Tuning an antibody against a DUF86 protein

The starting design is an antibody Fv that sits across a mostly helical face of a DUF86 domain-containing protein from Methanobacteriaceae. Every structure and binding outcome here is computed, not measured.

Target sequence: MREITSHGKDEFLDNPHLLAAAKYELIVAIEAAISICNHINAKIGGKTPETYSDCFLLLVHNKIIRHDLGDRLADMARFRNLLVHVYSKVDDERVYQIIMQNFSDLEELTKEVGLY

Starting design: VH: QVQLVQSGAEVKKPGSSVKVSCKASGGTFRNYNFSWVRQAPGQGLEWMGWIMVYFGMTNYAQKFQGRVIITADESSNTAYMELNSLKSEDTAVYYCAKPPSLSDSDSSGSSSGALDIWGQGTMVTVSS VL: DIVLTQTPLSLPVSLGDQASISCRSSQSPHDQYYYNSLHWYLQKPGQSPKLLIYKTSNRASGVPDRFSGSGSGTDFTLKISRVEAEDLGVYFCSQPDILDQITFGAGTKLELK

Here is the predicted structure of the unmutated complex.
């Protein structure tokens, strides 16, 4: 992810290989966060989440992550569904913004989980 | 308690555009998702699209793809729905609505598409 | 796309009657990521819709216990044990797809005989 973002915004948006690589890496990162979430919910004996977004709701309700982070991660799971199911509707500039500005939400998940 | 207050009624000519506002009071606006739902006179409810404010991402019902633009302005805590190329069949009440947010202390349910807070509705009349 | 079929479209009742409204989803149980995410709304004349039941069977805040929801798979039911005057109006079911696109049923008008 960092190597992809070492390019400028215009270079990124004009390069179909960088765009494809970034979208794939973002899907993989979000799926890893969902996997961490499911593992923790299973470990604490919680309810089985009905959706990817519901998984993060359960972490908030069990006070494992804060409410603000839970909302952002649930929205990131919805964004992953757009990337997977409706690829052509996803604005490439939004993909760039999420990589540049919101990647740290995934890092915050691992940090807050580690404090549990 | 979060409230959604919509802009006033509008009368438009065919071919023009309308932009309806939805101001949220209370809560943490950037964490909200908004849906827009319309209801033609005497008809049922029709979902138009949603926005995730945090990411600025939208998804539109296919029927409205290319004609609807949903936006949000964090500085004013206001979501917007713009409908272009208006036709007489676009005459309806337009609602904004939101699911529960985990940032709200009063979140009582899943965010799985349940719209728990609704605006009062905005009547848009399209006539010659 | 999900299709929600509500029956009946009109339900005439007397006050105190039990009422039952059905909603059937075209979404297969095996494809349902959200099959328990069927919701019910009441819209009274001149008002915005109000959430009654979320996720099949959970009453929203302030909703009387005479309202109950049930169902599984593709078939869902809203029941009112004793209809009161304030229960009259149009009832809608709704269900999201995996992209959180919402489908509404056509509505059921609960009205006095």
């Amino acid at each position: 992810m960092r190597e992809i973002t070492s390019h400028g915004k215009d270079e990124f948006l004009d390069n179909p290989h960088l765009l494809a690589a970034a979208k794939y890496e973002l899907i993989v990162a979000i799926e890893a966060a969902i996997s961490i979430c499911n593992h923790i919910n299973a470990k604490i004996g919680g309810k089985t989440p009905e959706t990817y977004s519901d998984c993060f709701l359960l972490l908030v309700h069990n006070k494992i992550i804060r409410h603000d982070l839970g909302d952002r991660l649930a929205d990131m799971a919805r964004f992953r569904n757009l990337l997977v199911h409706v690829y052509s509707k996803v604005d490439d500039e939004r993909v760039y913004q999420i990589i540049m500005q919101n990647f740290s939400d995934l890092e915050e998940l691992t940090k807050e989980v580690g404090l549990y | 308690q979060v409230q959604l207050v919509q802009s006033g009624a509008e009368v438009k000519k065919p071919g023009s555009s309308v932009k309806v506002s939805c101001k949220a009071s209370g809560g943490t606006f950037r964490n909200y998702n908004f849906s827009w739902v319309r209801q033609a006179p005497g008809q049922g409810l029709e979902w138009m699209g949603w926005i995730m404010v945090y990411f600025g991402m939208t998804n539109y019902a296919q029927k409205f793809q290319g004609r609807v633009i949903i936006t949000a302005d964090e500085s004013s805590n206001t979501a917007y729905m713009e409908l272009n190329s208006l036709k007489s069949e676009d005459t309806a009440v337009y609602y904004c609505a939101k699911p529960p947010s985990l940032s709200d202390s009063d979140s009582s349910g899943s965010s799985s598409g349940a719209l728990d807070i609704w605006g009062q509705g905005t009547m848009v009349t399209v006539s010659s | 796309d999900i299709v929600l079929t509500q029956t009946p479209l009109s339900l005439p009742v007397s006050l105190g009657d039990q009422a039952s409204i059905s909603c059937r989803s075209s979404q297969s149980p095996h494809d349902q990521y959200y099959y328990n995410s069927l919701h019910w709304y009441l819209q009274k004349p001149g008002q915005s819709p109000k959430l009654l039941i979320y996720k099949t069977s959970n009453r929203a805040s302030g909703v009387p216990d005479r309202f109950s929801g049930s169902g599984s798979g593709t078939d869902f039911t809203l029941k009112i044990s004793r209809v009161e005057a304030e229960d009259l109006g149009v009832y809608f079911c709704s269900q999201p797809d995996i992209l959180d696109q919402i489908t509404f049923g056509a509505g059921t008008k609960l009205e006095l005989k």

Numbering runs sequentially along each chain, not by an antibody scheme. Binder residues are marked heavy-chain or light-chain, and all others belong to the target.

In CDR-H2, heavy-chain Met52, Tyr54, Phe55 and Met57 cover a patch around target Met76, Phe79, Ile98 and Asn102. CDR-H3 hydrogen-bonds to Asp71, CDR-L3 lies along the stretch from Arg78 to Val86, and CDR-L1 rests by Thr51. Each variant is built on the best design so far, the incumbent, and compared with it.

If we swap in heavy-chain S101G and light-chain Y34V, does the predicted hold on the target change? Result: yes, it weakens.

Heavy-chain Ser101 hydrogen-bonds to Asp71, which glycine, lacking a hydroxyl, only grazes. Light-chain Val34 loses the tyrosine's packing against Thr51, and light-chain Tyr33 stops packing against Tyr52. Either mutation could be responsible.

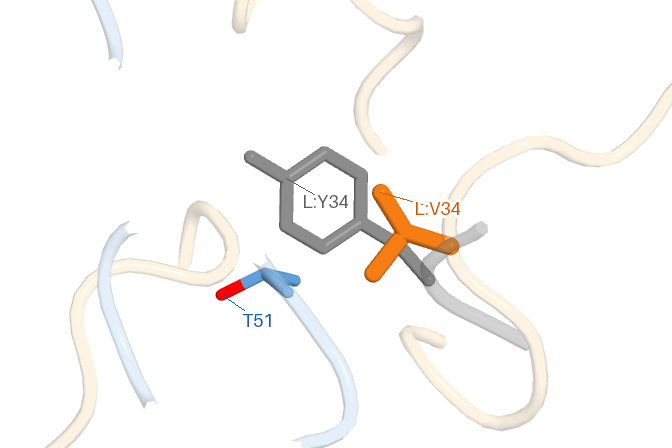
Light-chain Y34V beside target Thr51, with the old side chain gray, the new one orange and the target blue. Each close-up shows one of several predicted models, with close polar atoms joined by dashes; the discussion ignores those that don't recur across predictions.

How is predicted binding affected by heavy-chain S112G with light-chain Y34I? Result: it isn't, really.

Heavy-chain Ser112 has only a faint touch on Thr51 to lose. The light chain gives up the same Thr51 and Tyr52 packing as before, so that packing looks dispensable. Suspicion for the previous loss shifts toward heavy-chain S101G, though the comparison is indirect.

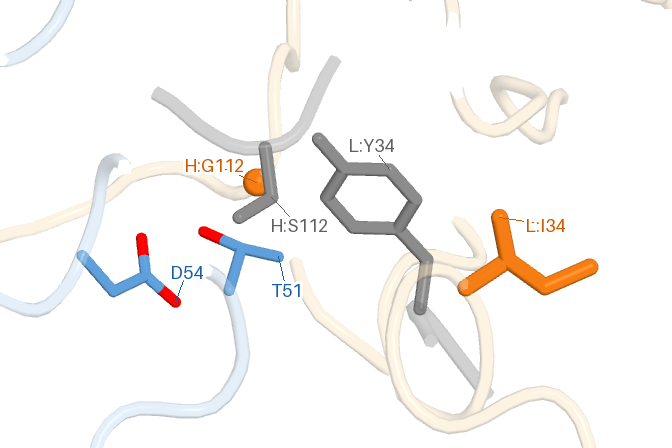
Light-chain Y34I and heavy-chain S112G near target Thr51 and Asp54.

Is heavy-chain L102V with light-chain L99E beneficial, detrimental or neutral? Result: detrimental, as modeled.

Heavy-chain Val102 keeps the leucine's contacts with Leu57 and Val60. Light-chain Leu99 lies against Asn81, Leu82, His85 and Val86, but glutamate retains only Val86. The backbone hydrogen bond from light-chain Ile98 to Asn81 also goes, as does heavy-chain Met52's contact with Phe79. A carboxylate may be a poor match for this partly greasy surface.

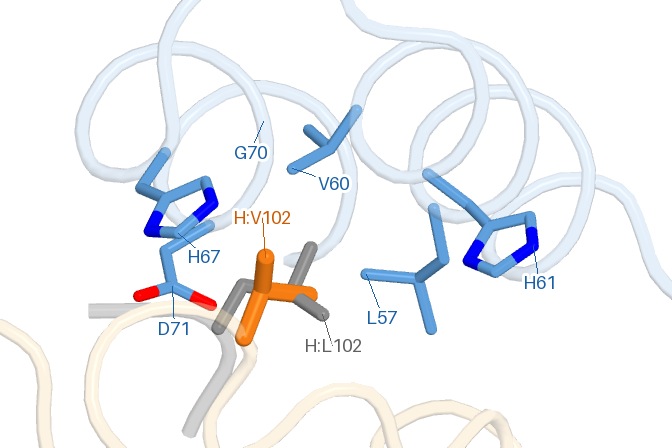
Heavy-chain L102V among target Leu57, Val60, His67 and Asp71.

Is heavy-chain M57R with light-chain Q101E worth synthesizing for tighter binding? Result: no, it is predicted to bind far worse.

Heavy-chain Met57 nestles against Phe79 and Arg94, while light-chain Gln101 makes no lasting contact. The variant cannot be placed reliably on the target, so there are no new contacts to read. Repulsion between the new arginine and Arg94 is a plausible guess.

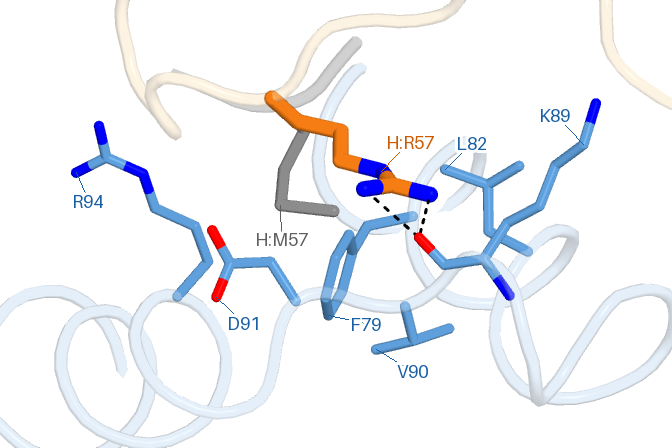
Heavy-chain M57R with target Phe79, Leu82 and Arg94.

How does heavy-chain N59S plus S110R stack up against the incumbent? Result: behind it on predicted binding.

Heavy-chain Ser110 only skims the target, whereas arginine forms salt bridges with Asp71 and Asp75. However, heavy-chain Ser101 and Ser103 each lose a hydrogen bond to Asp71, heavy-chain Met52 leaves Phe79, and the shortened heavy-chain residue 59 leaves Leu82. The new bridges may come at the expense of the existing fit.

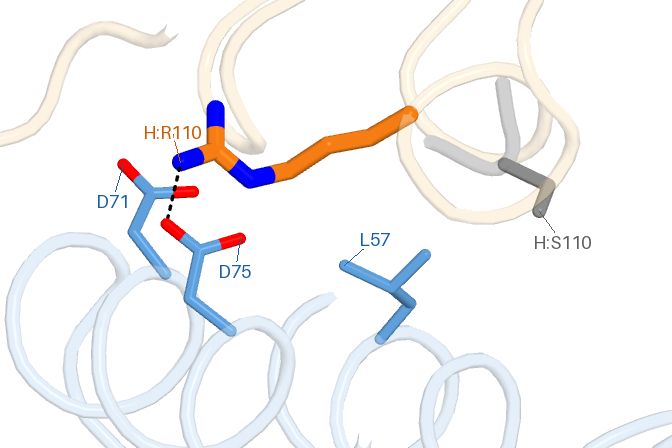
Heavy-chain S110R near target Leu57, Asp71 and Asp75, with the old binder laid onto the new pose.

With heavy-chain L102V alone, does the binder hold on any differently? Result: not really, the prediction is about the same.

Valine keeps Leu57, Val60 and the backbone hydrogen bond to Asp71, and packs against His67 instead of hydrogen-bonding to it. This points to light-chain L99E as the likely liability in the earlier pair.

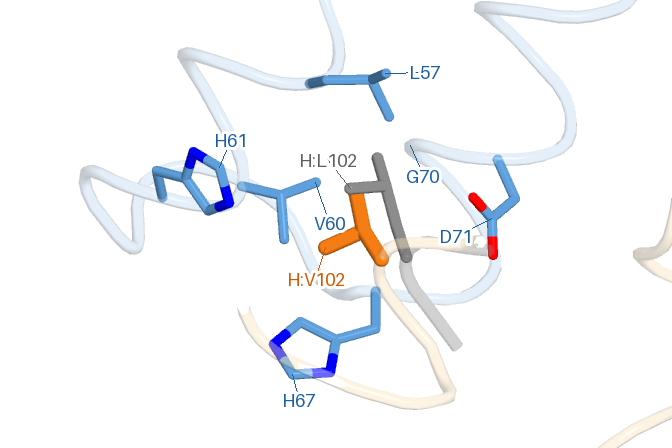
Heavy-chain L102V with target Leu57, Val60, His67 and Asp71.

How does heavy-chain L102A affect predicted binding? Result: positively, and this variant becomes the incumbent.

Alanine gives up Leu57 and Gly70 but sits against Val60 and His67, with the backbone bond to Asp71 intact. Elsewhere, heavy-chain Ser101 loses its hydrogen bond to Asp71, and light-chain Lys55 trades its Glu50 salt bridge for simple packing. A very small side chain may let the loop settle more comfortably, but the contacts do not explain the gain.

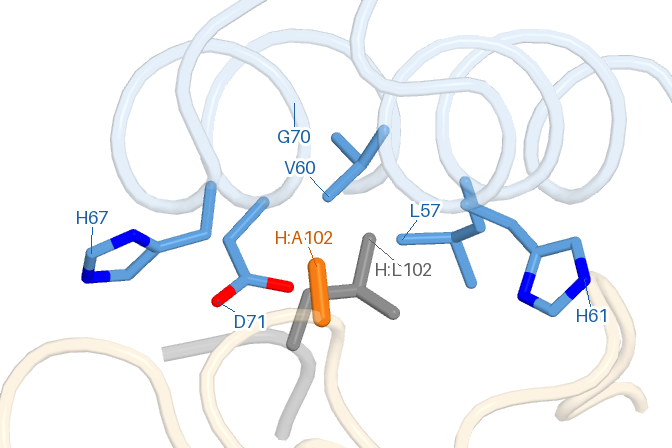
Heavy-chain L102A with target Leu57, Val60, His67 and Asp71.

Which label fits light-chain I98V: beneficial, detrimental or neutral? Result: neutral, by prediction.

Both residues touch His85 and hydrogen-bond to Asn81 through the backbone, so isoleucine's extra carbon appears to add little.

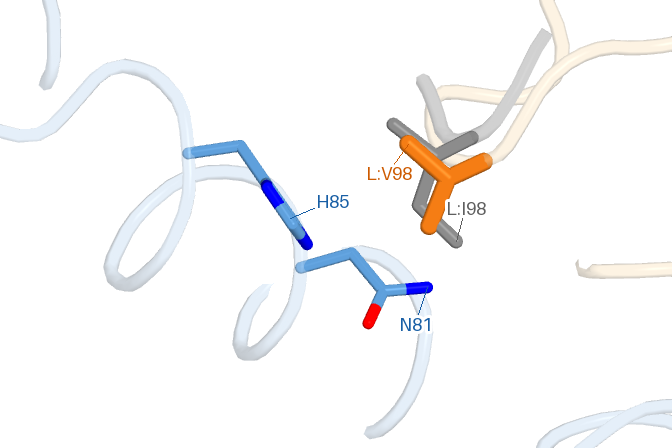
Light-chain I98V beside target Asn81 and His85.

Is heavy-chain G56N worth making if the goal is tighter binding? Result: probably not, as computed binding looks unchanged.

Glycine and asparagine both merely brush Arg94, and the added amide finds no steady partner.

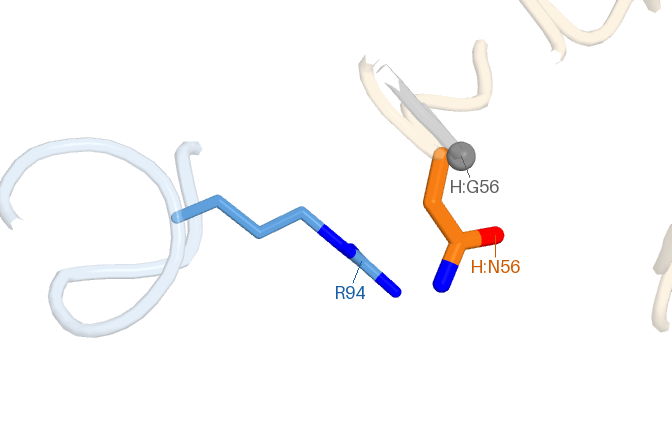
Heavy-chain G56N beside target Arg94.

How does heavy-chain N59H with light-chain L99R compare with the incumbent? Result: far behind it on predicted binding.

Heavy-chain His59 firms up a marginal contact with Leu82. Light-chain Arg99, however, loses Asn81 and Leu82 and keeps only Val86, while light-chain Lys55 leaves Glu50. The resemblance to glutamate suggests that charge of either sign is unwelcome at light-chain 99, although the histidine may share the blame.

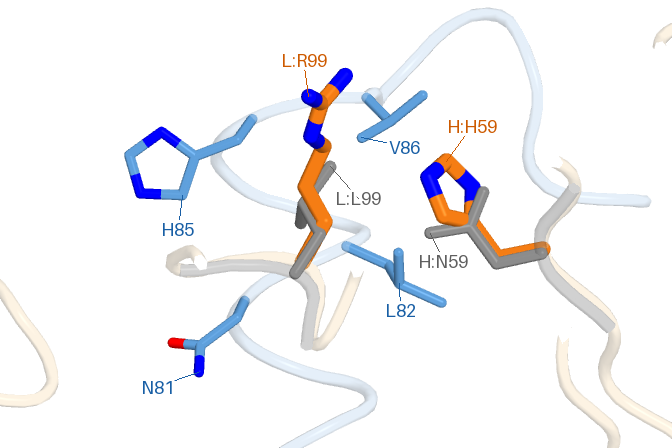
Light-chain L99R and heavy-chain N59H near target Asn81, Leu82, His85 and Val86.

If we swap in heavy-chain N31R and A102L, does the modeled grip change? Result: yes, it loosens.

Heavy-chain Asn31 hydrogen-bonds to Asp71, whereas arginine lies against Arg72, putting positive charges together. The restored leucine regains Leu57 but undoes the earlier improvement. Both mutations plausibly cost something, and a new salt bridge from light-chain Lys55 to Asp54 does not rescue the variant.

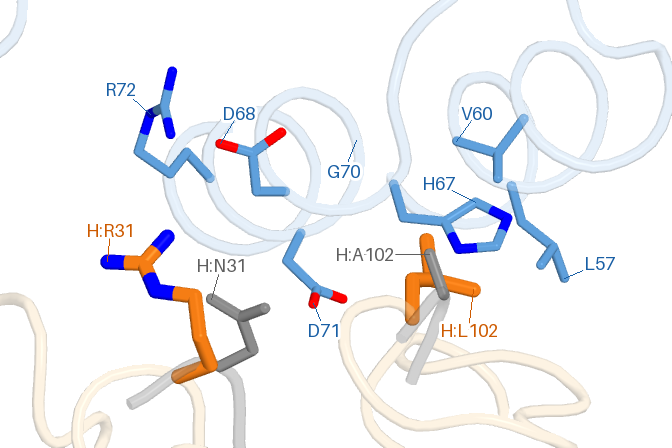
Heavy-chain A102L and N31R near target Leu57, Val60, Asp71 and Arg72.

What do heavy-chain F55L and G109Y do to predicted binding? Result: they improve it, giving a new incumbent.

Heavy-chain Leu55 keeps the phenylalanine's contacts with Asp75, Met76, Ile98 and Asn102 and adds Phe79. Where heavy-chain Gly109 hardly reaches the target, tyrosine lies against Leu57 and His61 and hydrogen-bonds to Lys47. Heavy-chain Tyr54 gains a hydrogen bond to Asp105 and heavy-chain Met57 reaches Ile98, though heavy-chain Arg30 now sits near the like-charged Arg72. Fuller packing at either site could explain the gain.

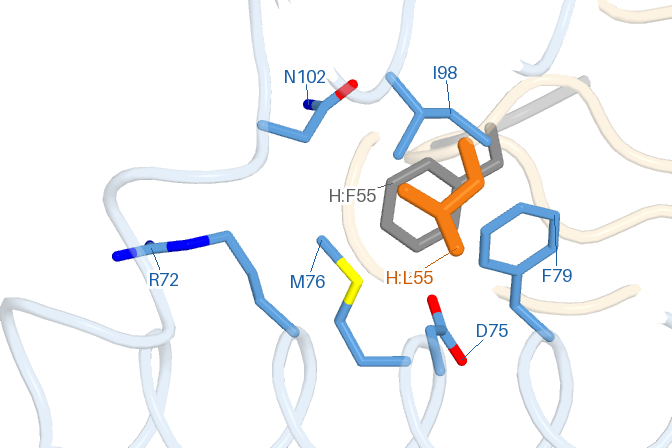
Heavy-chain F55L among target Asp75, Met76, Phe79, Ile98 and Asn102.

Does heavy-chain S111G count as beneficial, detrimental or neutral? Result: predicted to be neutral.

Serine and glycine each make only glancing contact with Asp54, so the hydroxyl seems to do little in this incumbent.

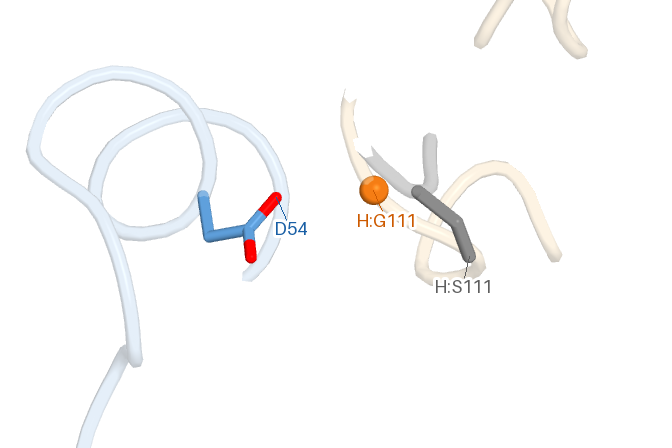
Heavy-chain S111G beside target Asp54.

On this incumbent, is heavy-chain G56N worth synthesizing? Result: probably not, since expected binding stays level.

Asparagine now packs against Arg94, which glycine only brushes. Heavy-chain Arg30 is no longer close to Arg72, but heavy-chain Met57 loses Leu82. These small shifts may cancel.

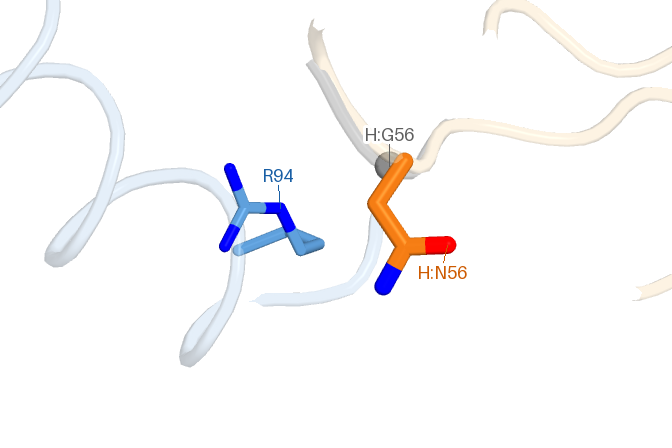
Heavy-chain G56N next to target Arg94.

The best design overall carries heavy-chain F55L, L102A and G109Y with an unchanged light chain, and it is predicted to bind far better than the start.

Final design: VH: QVQLVQSGAEVKKPGSSVKVSCKASGGTFRNYNFSWVRQAPGQGLEWMGWIMVYLGMTNYAQKFQGRVIITADESSNTAYMELNSLKSEDTAVYYCAKPPSASDSDSSYSSSGALDIWGQGTMVTVSS VL: DIVLTQTPLSLPVSLGDQASISCRSSQSPHDQYYYNSLHWYLQKPGQSPKLLIYKTSNRASGVPDRFSGSGSGTDFTLKISRVEAEDLGVYFCSQPDILDQITFGAGTKLELK

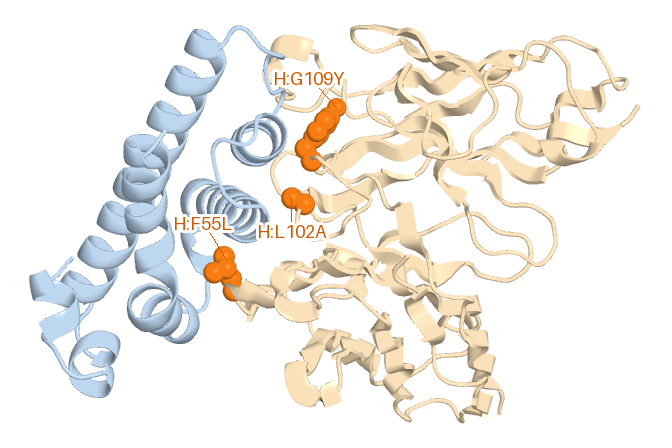
The final complex, with the target pale blue, the binder pale orange and the side chains changed from the start as orange spheres.

So what does this target want? The predictions favor nonpolar side chains at heavy-chain 52, 55 and 57 over the patch around Phe79, with heavy-chain Tyr54 hydrogen-bonding to Asn102 and Asp105. Around Asp71 they favor small polar residues, namely heavy-chain Asn31, Ser101 and Ser103, with alanine ahead of leucine or valine at heavy-chain 102. Heavy-chain Tyr109, covering Leu57 and His61, is favored in combination with heavy-chain Leu55. The best model also keeps light-chain Leu99 against Leu82 and Val86, the backbone of light-chain 98 bonded to Asn81, and light-chain Asp100 paired with Arg78.

The main thing to avoid appears to be new charge at light-chain 99, beside Arg72 or Arg94, or in the hydrogen-bond network around Asp71. Each such mutation comes paired with another, so individual blame is uncertain, but every variant that adds a charged residue is predicted to bind worse.